Replacements in an antibody Fv against an AraC family regulator

The binder, an antibody Fv, covered a largely helical surface of an AraC family transcriptional regulator from Desulfosporosinus sp. I2. A loop bearing a tyrosine lay at the centre of this surface, between an acidic helix on one side and a patch of histidines and isoleucines on the other. All structures and outcomes here were computed, and none was tested by experiment.

Target sequence: MSKYSLIRQFENSLGLSPHQYIINLRVNYAKNLLKGNKSISEIAVESAFYDQSHFIKCFKEYTGVTPKKYKN

Starting Fv: VH: QVQLQQSRAELARPGASVKMSCKASGYTFTDNFMQWVKQRPGQALEWIGYILMKNGKFKNNQKFKDKATLTADKSSSTAYMQLSSLTSDDSAVYYCARKDSDKGYWGQGTTLTVSS VL: DIVLTQSPAILSVTPGDSVSLSCRASQSIGSYLHWYQQRSHESPRLLITYANQRASGIPSRFSGNGSGTDFTLNINSVETEDFGMYFCQQVFILPATFGGGTKLEIK

Folding the sequences together gives this model.
Amino acid sequence: MSKYSLIRQFENSLGLSPHQYIINLRVNYAKNLLKGNKSISEIAVESAFYDQSHFIKCFKEYTGVTPKKYKN
Amino acid sequence: QVQLQQSRAELARPGASVKMSCKASGYTFTDNFMQWVKQRPGQALEWIGYILMKNGKFKNNQKFKDKATLTADKSSSTAYMQLSSLTSDDSAVYYCARKDSDKGYWGQGTTLTVSS
Amino acid sequence: DIVLTQSPAILSVTPGDSVSLSCRASQSIGSYLHWYQQRSHESPRLLITYANQRASGIPSRFSGNGSGTDFTLNINSVETEDFGMYFCQQVFILPATFGGGTKLEIK
Repeated sequence: MSKYSLIRQFENSLGLSPHQYIINLRVNYAKNLLKGNKSISEIAVESAFYDQSHFIKCFKEYTGVTPKKYKN
Repeated sequence: QVQLQQSRAELARPGASVKMSCKASGYTFTDNFMQWVKQRPGQALEWIGYILMKNGKFKNNQKFKDKATLTADKSSSTAYMQLSSLTSDDSAVYYCARKDSDKGYWGQGTTLTVSS
Repeated sequence: DIVLTQSPAILSVTPGDSVSLSCRASQSIGSYLHWYQQRSHESPRLLITYANQRASGIPSRFSGNGSGTDFTLNINSVETEDFGMYFCQQVFILPATFGGGTKLEIK
């Protein structure tokens, strides 16, 4: 099953647009990395964001807080 | 205030390798991404990849996976790109760039000419 | 890879005209699109981030709008320094592809 076929299946279950669903997956992956000791910029790279500001914007959009605030 | 200074133009033969540099000066955060972009004469911009200056982690466009190698020297605030197995298709201007919030910074470009 | 299609390829105008440049994505990218200006023999210059947010120092005659797949860069009352190339870039999914560009030239 392709990545995009799997995304469509989860989108149908969650009621999200395709781009919203992809961002949601990446943000949830980043939440798990925030439990550890990695810096915000390292998490942005590992979560395949374009840059740190892109990561912060997406994270805040989907969680309501910045990655820094979420981490404590 | 931030300036990106790129290394001088390069002339190379097919099959060779070149390594170009991009040095950040002025007030800069080392915890930032350095983007690399290719532009052939009269053509569109092409994203090569980026490197995180802090620790050297990177992402490449798959198209450039075996062509471009990105490295960084945090202590000198310098990013490097090595292009290998050069062909005439590699003749282009190569830019480094970074974005700090709503400010964009671009180097002046390094022109690479590959000719026999 | 996400393809960005810019139109028109060439736009010929007289200073003072108002223009709109189009960028269309092959799939939805939300608002994750940047616009750049490149004058002849110069490096690109960041104009707009995230579809509609002007970068620092960019004149108010530049504005952007759109989301999803259809995006527009607007230039109200074109000035002589505005002639050159305009590129869009999507930053939603790596590789962060660019459009083919629109050349804004004097009529």

Binder residues carry H: for the heavy chain or L: for the light chain, and target residues have no prefix. Numbering is sequential along each chain. Each candidate was compared with the parent sequence, the best design up to that point.

The first candidate changed H:Phe58 to Tyr in CDR-H2, which left the predicted interaction undisturbed. Either ring only grazed target Val45, so the added hydroxyl probably had little to act on. The parent sequence was kept.

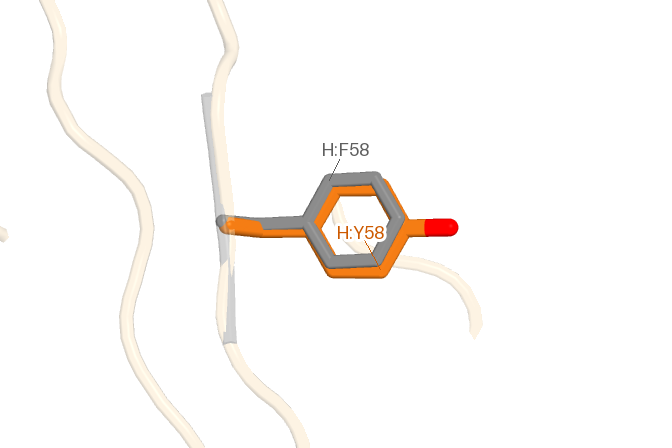
H:Phe58 to Tyr, with the old side chain gray and the new one orange; target residues, blue in close-ups, were too distant to be drawn here. In every panel, a dashed line is a polar contact in that particular model; only those that persist from model to model count as bonds in the text.

In the H:Asn55 to Asp variant, the modelled interaction was weakened. This CDR-H2 asparagine had hydrogen-bonded to target Glu42. The variant could not be placed reliably, but exchanging a hydrogen-bond donor for a negative charge beside a glutamate was a plausible cause. H:Asn55 stayed.

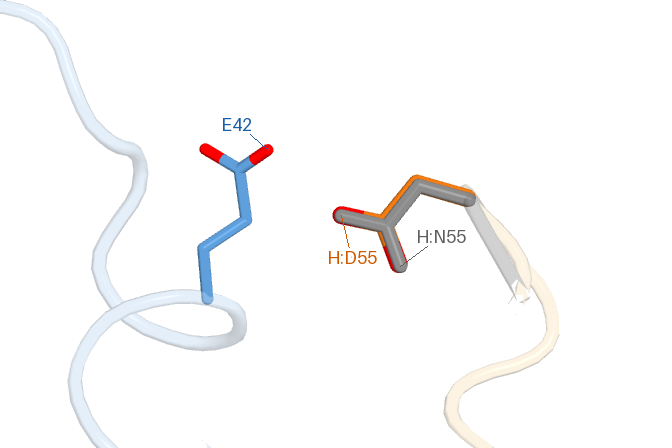
H:Asn55 to Asp, with target Glu42.

According to the prediction, the L:Ser28 to Asp variant bound better than the parent sequence. The serine, in CDR-L1, had hydrogen-bonded to target His19. Aspartate kept that bond, added one to the His19 backbone and rested against Pro18 and His19. A carboxylate may have suited the exposed backbone amides at the start of this helix. The replacement was carried forward.

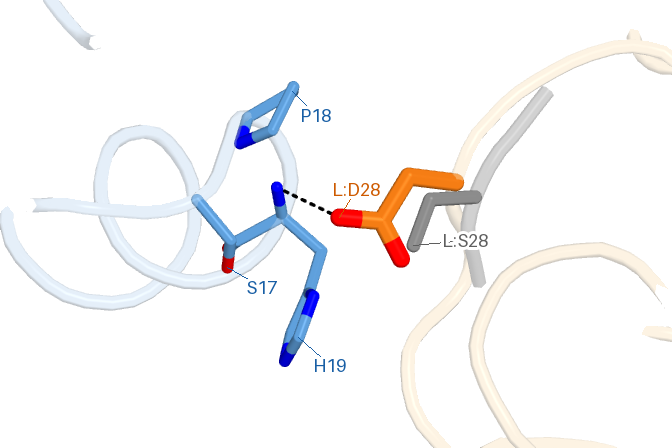
L:Ser28 to Asp, with target Ser17, Pro18 and His19.

The L:Tyr50 to Ser variant showed much poorer predicted binding. The CDR-L2 tyrosine had lain against target Lys57 and hydrogen-bonded to Ser53 and the His54 backbone. No dependable pose emerged with serine, which was presumably too short to supply these contacts. The candidate was dropped.

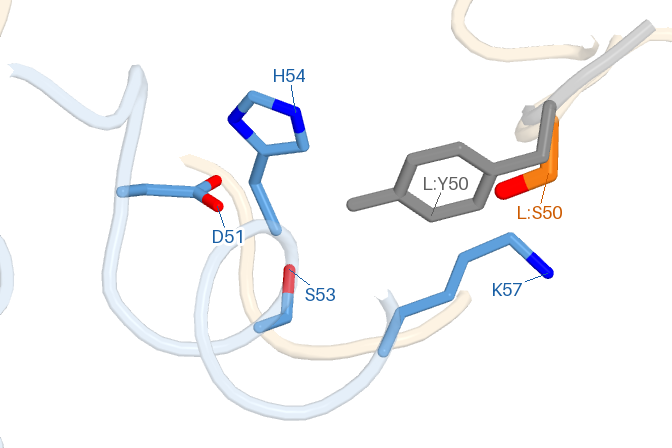
L:Tyr50 to Ser, overlaid on the parent pose, with target Asp51, Ser53, His54 and Lys57.

In the L:Ile93 to Leu variant, computed recognition of the target was about equal to that of the parent sequence. Isoleucine, in CDR-L3, had packed against target Ile22, whereas leucine only brushed Ile22 and Arg26. That packing apparently contributed little. The parent sequence stood.

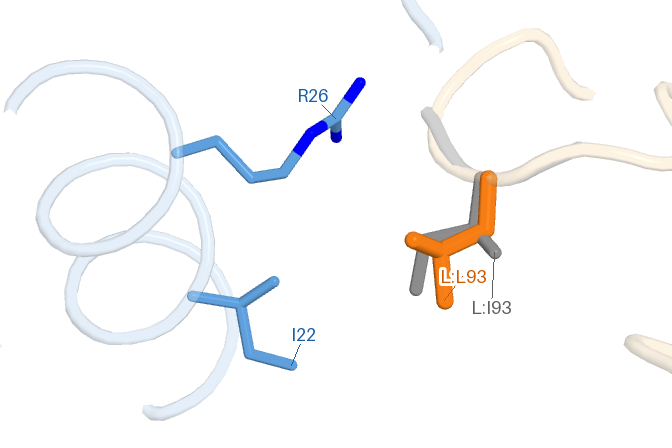
L:Ile93 to Leu, with target Ile22 and Arg26.

Due to the paired replacements H:Lys99 to Thr and L:Ile29 to Val, the predicted interaction was severely undermined. The CDR-H3 lysine had formed a salt bridge with target Asp51 and a hydrogen bond with Ser53, while the CDR-L1 isoleucine had scarcely reached His19. Losing the lysine was the likelier cause, although the pose was uncertain and neither change was tried alone. Both were discarded.

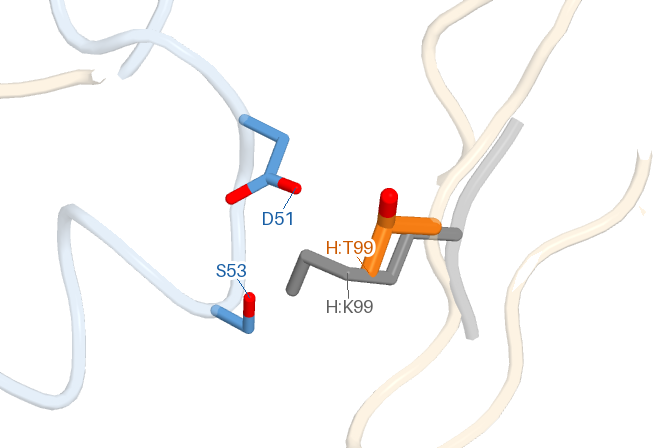
H:Lys99 to Thr, overlaid on the parent pose, with target Asp51 and Ser53.

In the L:Tyr32 to Leu variant, the modelled interaction was greatly weakened. This CDR-L1 tyrosine had contacted target Ile23, His54, Lys57 and Cys58 and hydrogen-bonded to Glu61. The variant had no reliable placement, perhaps because the leucine side chain offered no polar contact to this partly polar patch. It was not adopted.

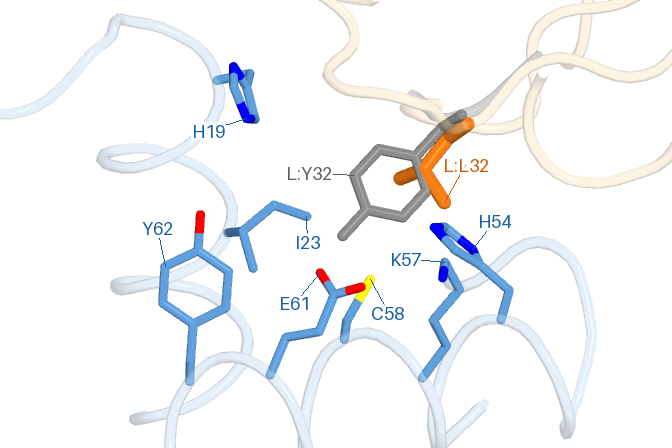
L:Tyr32 to Leu, overlaid on the parent pose, with target residues including Ile23, His54, Lys57, Cys58 and Glu61.

According to the prediction, the H:Lys57 to Arg variant bound worse than the parent sequence. Both side chains formed a salt bridge from CDR-H2 to target Glu46, but arginine also lay near Lys38. Repulsion between the positive charges may have contributed, though lysine had made a similar approach in the first candidate without evident cost. Arginine was rejected.

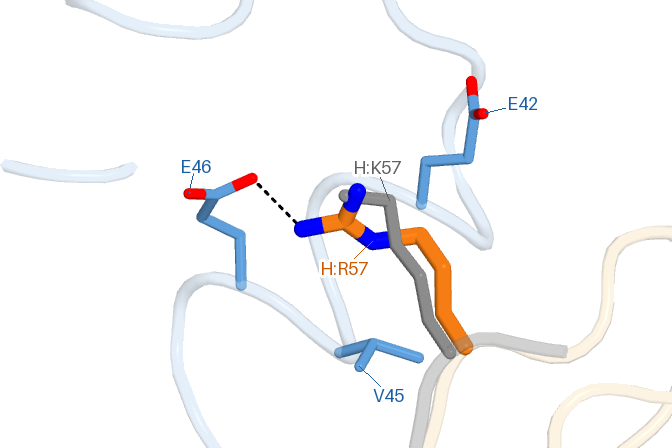
H:Lys57 to Arg, with target Glu42, Val45 and Glu46.

The variant combining H:Lys54 to Glu and H:Lys57 to Leu showed better predicted binding. In CDR-H2, H:Glu54 kept the hydrogen bond to target Ser39, despite lying near the like-charged Glu42. H:Leu57 exchanged the Glu46 salt bridge for packing against Glu42 and Val45. Nearby, H:Phe33 gained contact with Ala44 and H:Asp31 moved its hydrogen bond from Ser41 to the Q52 backbone, while some packing on Ala48 and Phe49 was lost. Covering Val45 may have been worth more than an exposed salt bridge, but neither replacement could be credited alone. Both entered the parent sequence.

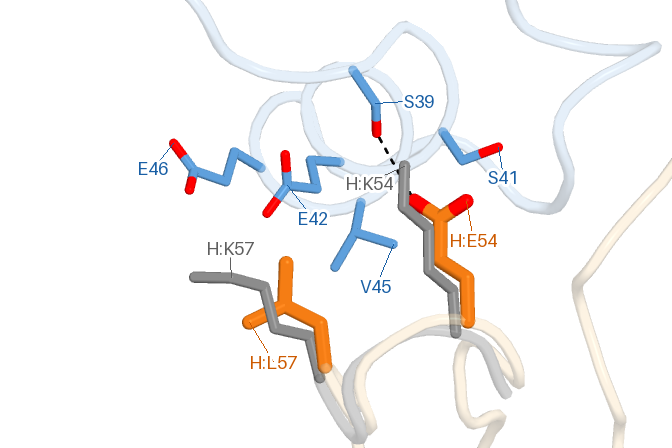
H:Lys54 to Glu and H:Lys57 to Leu, with target Ser39, Ser41, Glu42, Val45 and Glu46.

In the H:Leu52 to Ile variant, computed recognition was poorer than in the parent sequence. The CDR-H2 leucine had covered target Ser41, Glu42 and Val45. Isoleucine no longer packed against Glu42, and light-chain packing on target Ala48 and Tyr50 also loosened. Branching nearer the backbone probably fitted this helix less well, and leucine was retained.

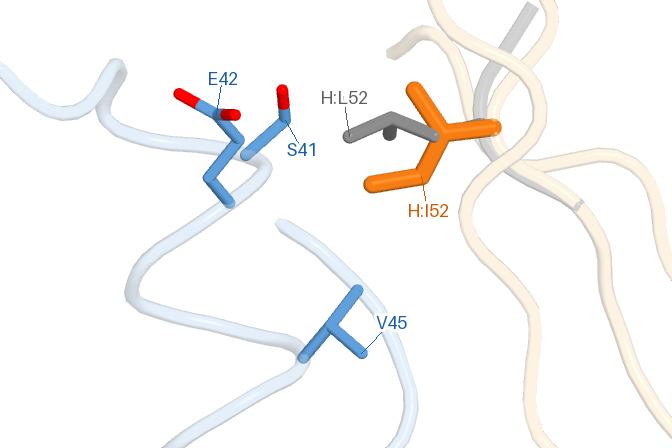
H:Leu52 to Ile, with target Ser41, Glu42 and Val45.

Due to L:Tyr32 to Leu, now made in the updated parent sequence, the predicted interaction was undermined. Tyrosine had contacted target His54 and Cys58 and hydrogen-bonded to Glu61. Leucine kept only the His54 contact, and the L:Val91 backbone lost its bond to His54. Polar contacts thus seemed to be given up with nothing in exchange. The candidate was set aside.

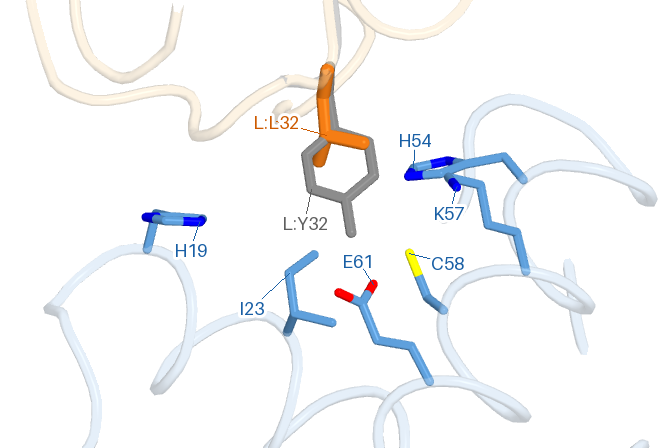
L:Tyr32 to Leu, with target residues including His54, Cys58 and Glu61.

In the variant with H:Phe33 to Ser and L:Gln89 to Leu, the modelled interaction was sharply weakened. The CDR-H1 phenylalanine had spanned target Ala44, Val45, Tyr50, Asp51 and Gln52, of which serine only skimmed the last two. The CDR-L3 glutamine had hydrogen-bonded to and packed against target Tyr50, which leucine hardly met. The salt bridge from H:Lys99 to Asp51 also disappeared. Either replacement could have loosened the hold on the central loop, and neither was kept.

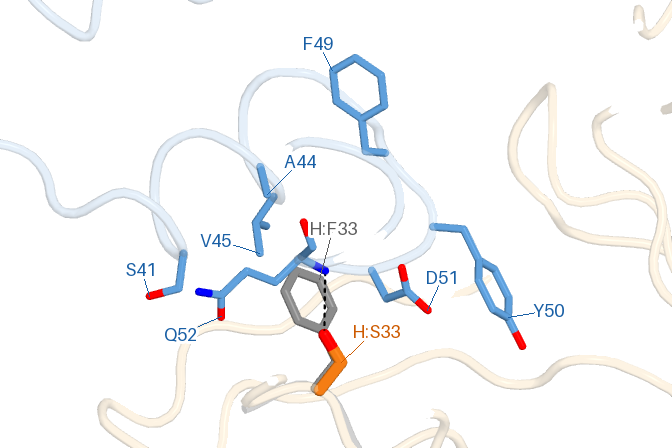
H:Phe33 to Ser, with target residues including Ala44, Val45, Tyr50, Asp51 and Gln52.

According to the prediction, the L:Tyr32 to Glu variant bound better than the parent sequence. Glutamate gave up the contacts with target Cys58 and Glu61, hydrogen-bonded to both His19 and His54, and lay against His19. Meanwhile, L:Asp28 lost its bonds to His19 and L:Val91 its bond to His54. Bridging two histidines with one carboxylate apparently outweighed these losses, suggesting that polar bonding mattered more here than an aromatic ring. This candidate became the parent sequence.

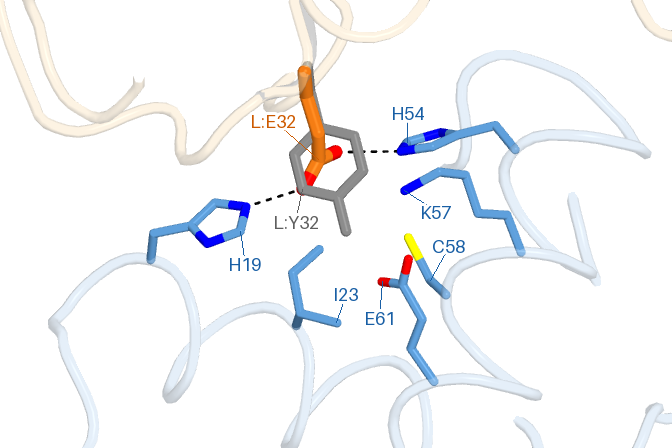
L:Tyr32 to Glu, with target residues including His19, His54, Cys58 and Glu61.

The H:Leu52 to Trp variant showed far poorer predicted binding. Tryptophan stayed against target Ser41 and Val45, exchanged Glu42 for Gln52 and hydrogen-bonded to Ser41. Other hydrogen bonds appeared too, so the contacts did not readily explain the size of the loss. Crowding was one possibility, since H:Asp31 stopped packing against Gln52 and H:Phe33 against Ser41. Leucine stayed.

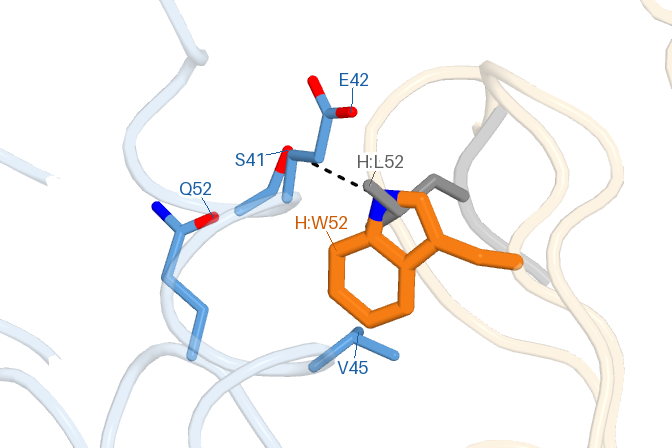
H:Leu52 to Trp, with target Ser41, Glu42, Val45 and Gln52.

In the H:Phe33 to Tyr variant, computed recognition was much poorer than in the parent sequence. Tyrosine hydrogen-bonded to the backbones of target Ser41 and Val45, but lost phenylalanine's packing against Ser41 and Ala44, and H:Leu52 came away from Val45. The site may have been too snug for an extra hydroxyl, even one with bonding partners. Phenylalanine was kept.

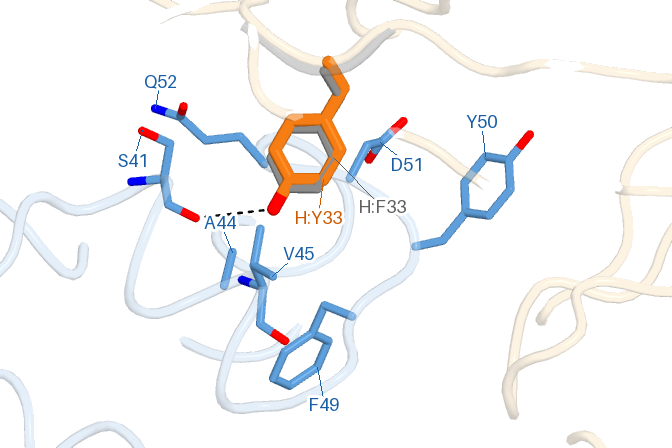
H:Phe33 to Tyr, with target residues including Ser41, Ala44, Val45 and Tyr50.

With H:Glu54 to Asn, the predicted interaction was essentially undisturbed. Asparagine, only lightly touching target Ser41, lost both the Ser39 hydrogen bond and the like-charge approach to Glu42. The two effects may have cancelled. The parent sequence was unchanged.

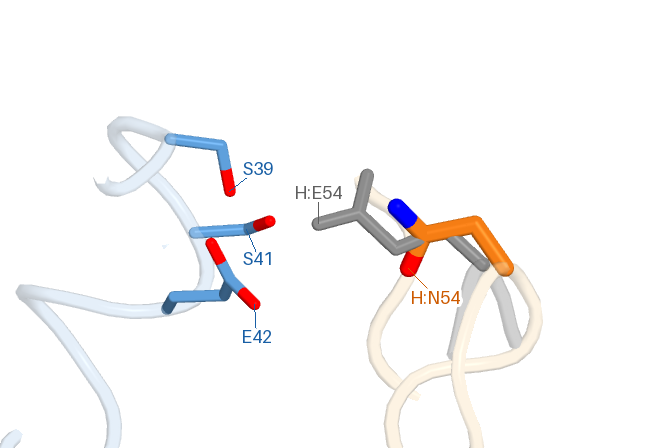
H:Glu54 to Asn, with target Ser39, Ser41 and Glu42.

In the variant with L:Asp28 to Gln and L:Ala96 to Arg, the modelled interaction was greatly weakened. The aspartate had by then only fringed target Ser17, Pro18 and His19, and glutamine just grazed His19. In CDR-L3, arginine kept alanine's contact with target Tyr50 and bonded to its backbone, but H:Gln35 lost its hold on that residue and H:Tyr50 lost its bond to the Phe49 backbone. The bulky arginine probably displaced its neighbours, although its effect was not isolated. The pair was rejected.

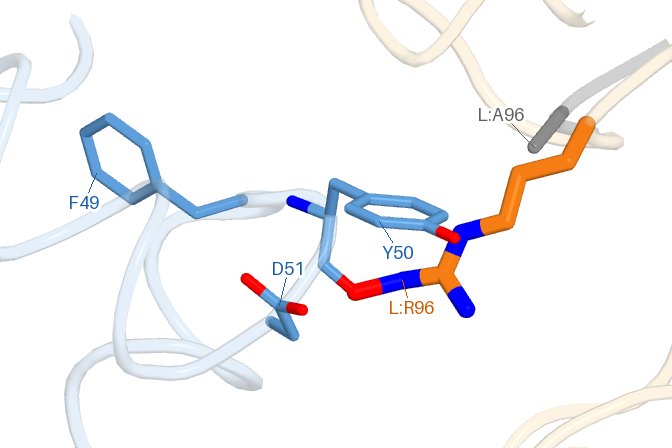
L:Ala96 to Arg, with target Phe49, Tyr50 and Asp51.

The best design carried L:Ser28 to Asp, H:Lys54 to Glu, H:Lys57 to Leu and L:Tyr32 to Glu. It was predicted to bind far better than the starting Fv, with a confidently modelled interface.

Final Fv: VH: QVQLQQSRAELARPGASVKMSCKASGYTFTDNFMQWVKQRPGQALEWIGYILMENGLFKNNQKFKDKATLTADKSSSTAYMQLSSLTSDDSAVYYCARKDSDKGYWGQGTTLTVSS VL: DIVLTQSPAILSVTPGDSVSLSCRASQDIGSELHWYQQRSHESPRLLITYANQRASGIPSRFSGNGSGTDFTLNINSVETEDFGMYFCQQVFILPATFGGGTKLEIK

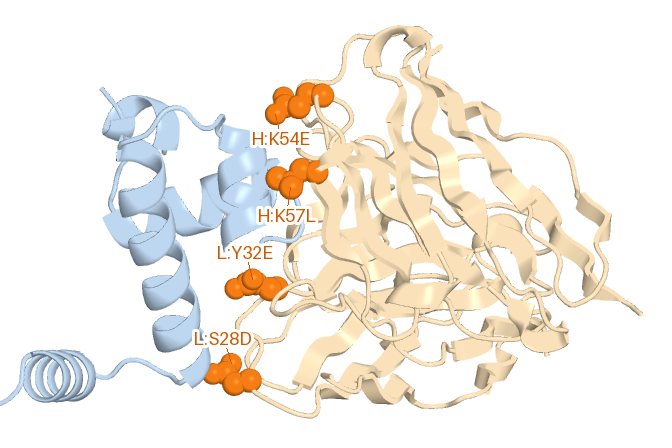
The final complex, with the target pale blue, the binder pale orange and the side chains that differ from the start as orange spheres.

At the centre, the predictions favored close enclosure of target Tyr50 by H:Phe33, H:Gln35, H:Tyr50, L:Gln89, L:Val91, L:Leu94 and a small L:Ala96, with a positive H:Lys99 facing Asp51. The support for H:Lys99, L:Gln89 and L:Ala96 came from paired replacements, and that for the unvaried positions from contacts alone. Along the acidic helix, they favored phenylalanine at H:33, leucine at H:52, a neutral donor at H:55 and, within a pair, leucine at H:57. On the histidine side, they favored carboxylates at L:28 and L:32 and tyrosine at L:50. Positions H:54, H:58 and L:93 tolerated the single replacements tried.

The predictions disfavored aspartate at H:55, arginine at H:57, leucine at L:32 and a short side chain at L:50. They also disfavored added bulk around target Val45 and Tyr50, even when it brought new hydrogen bonds.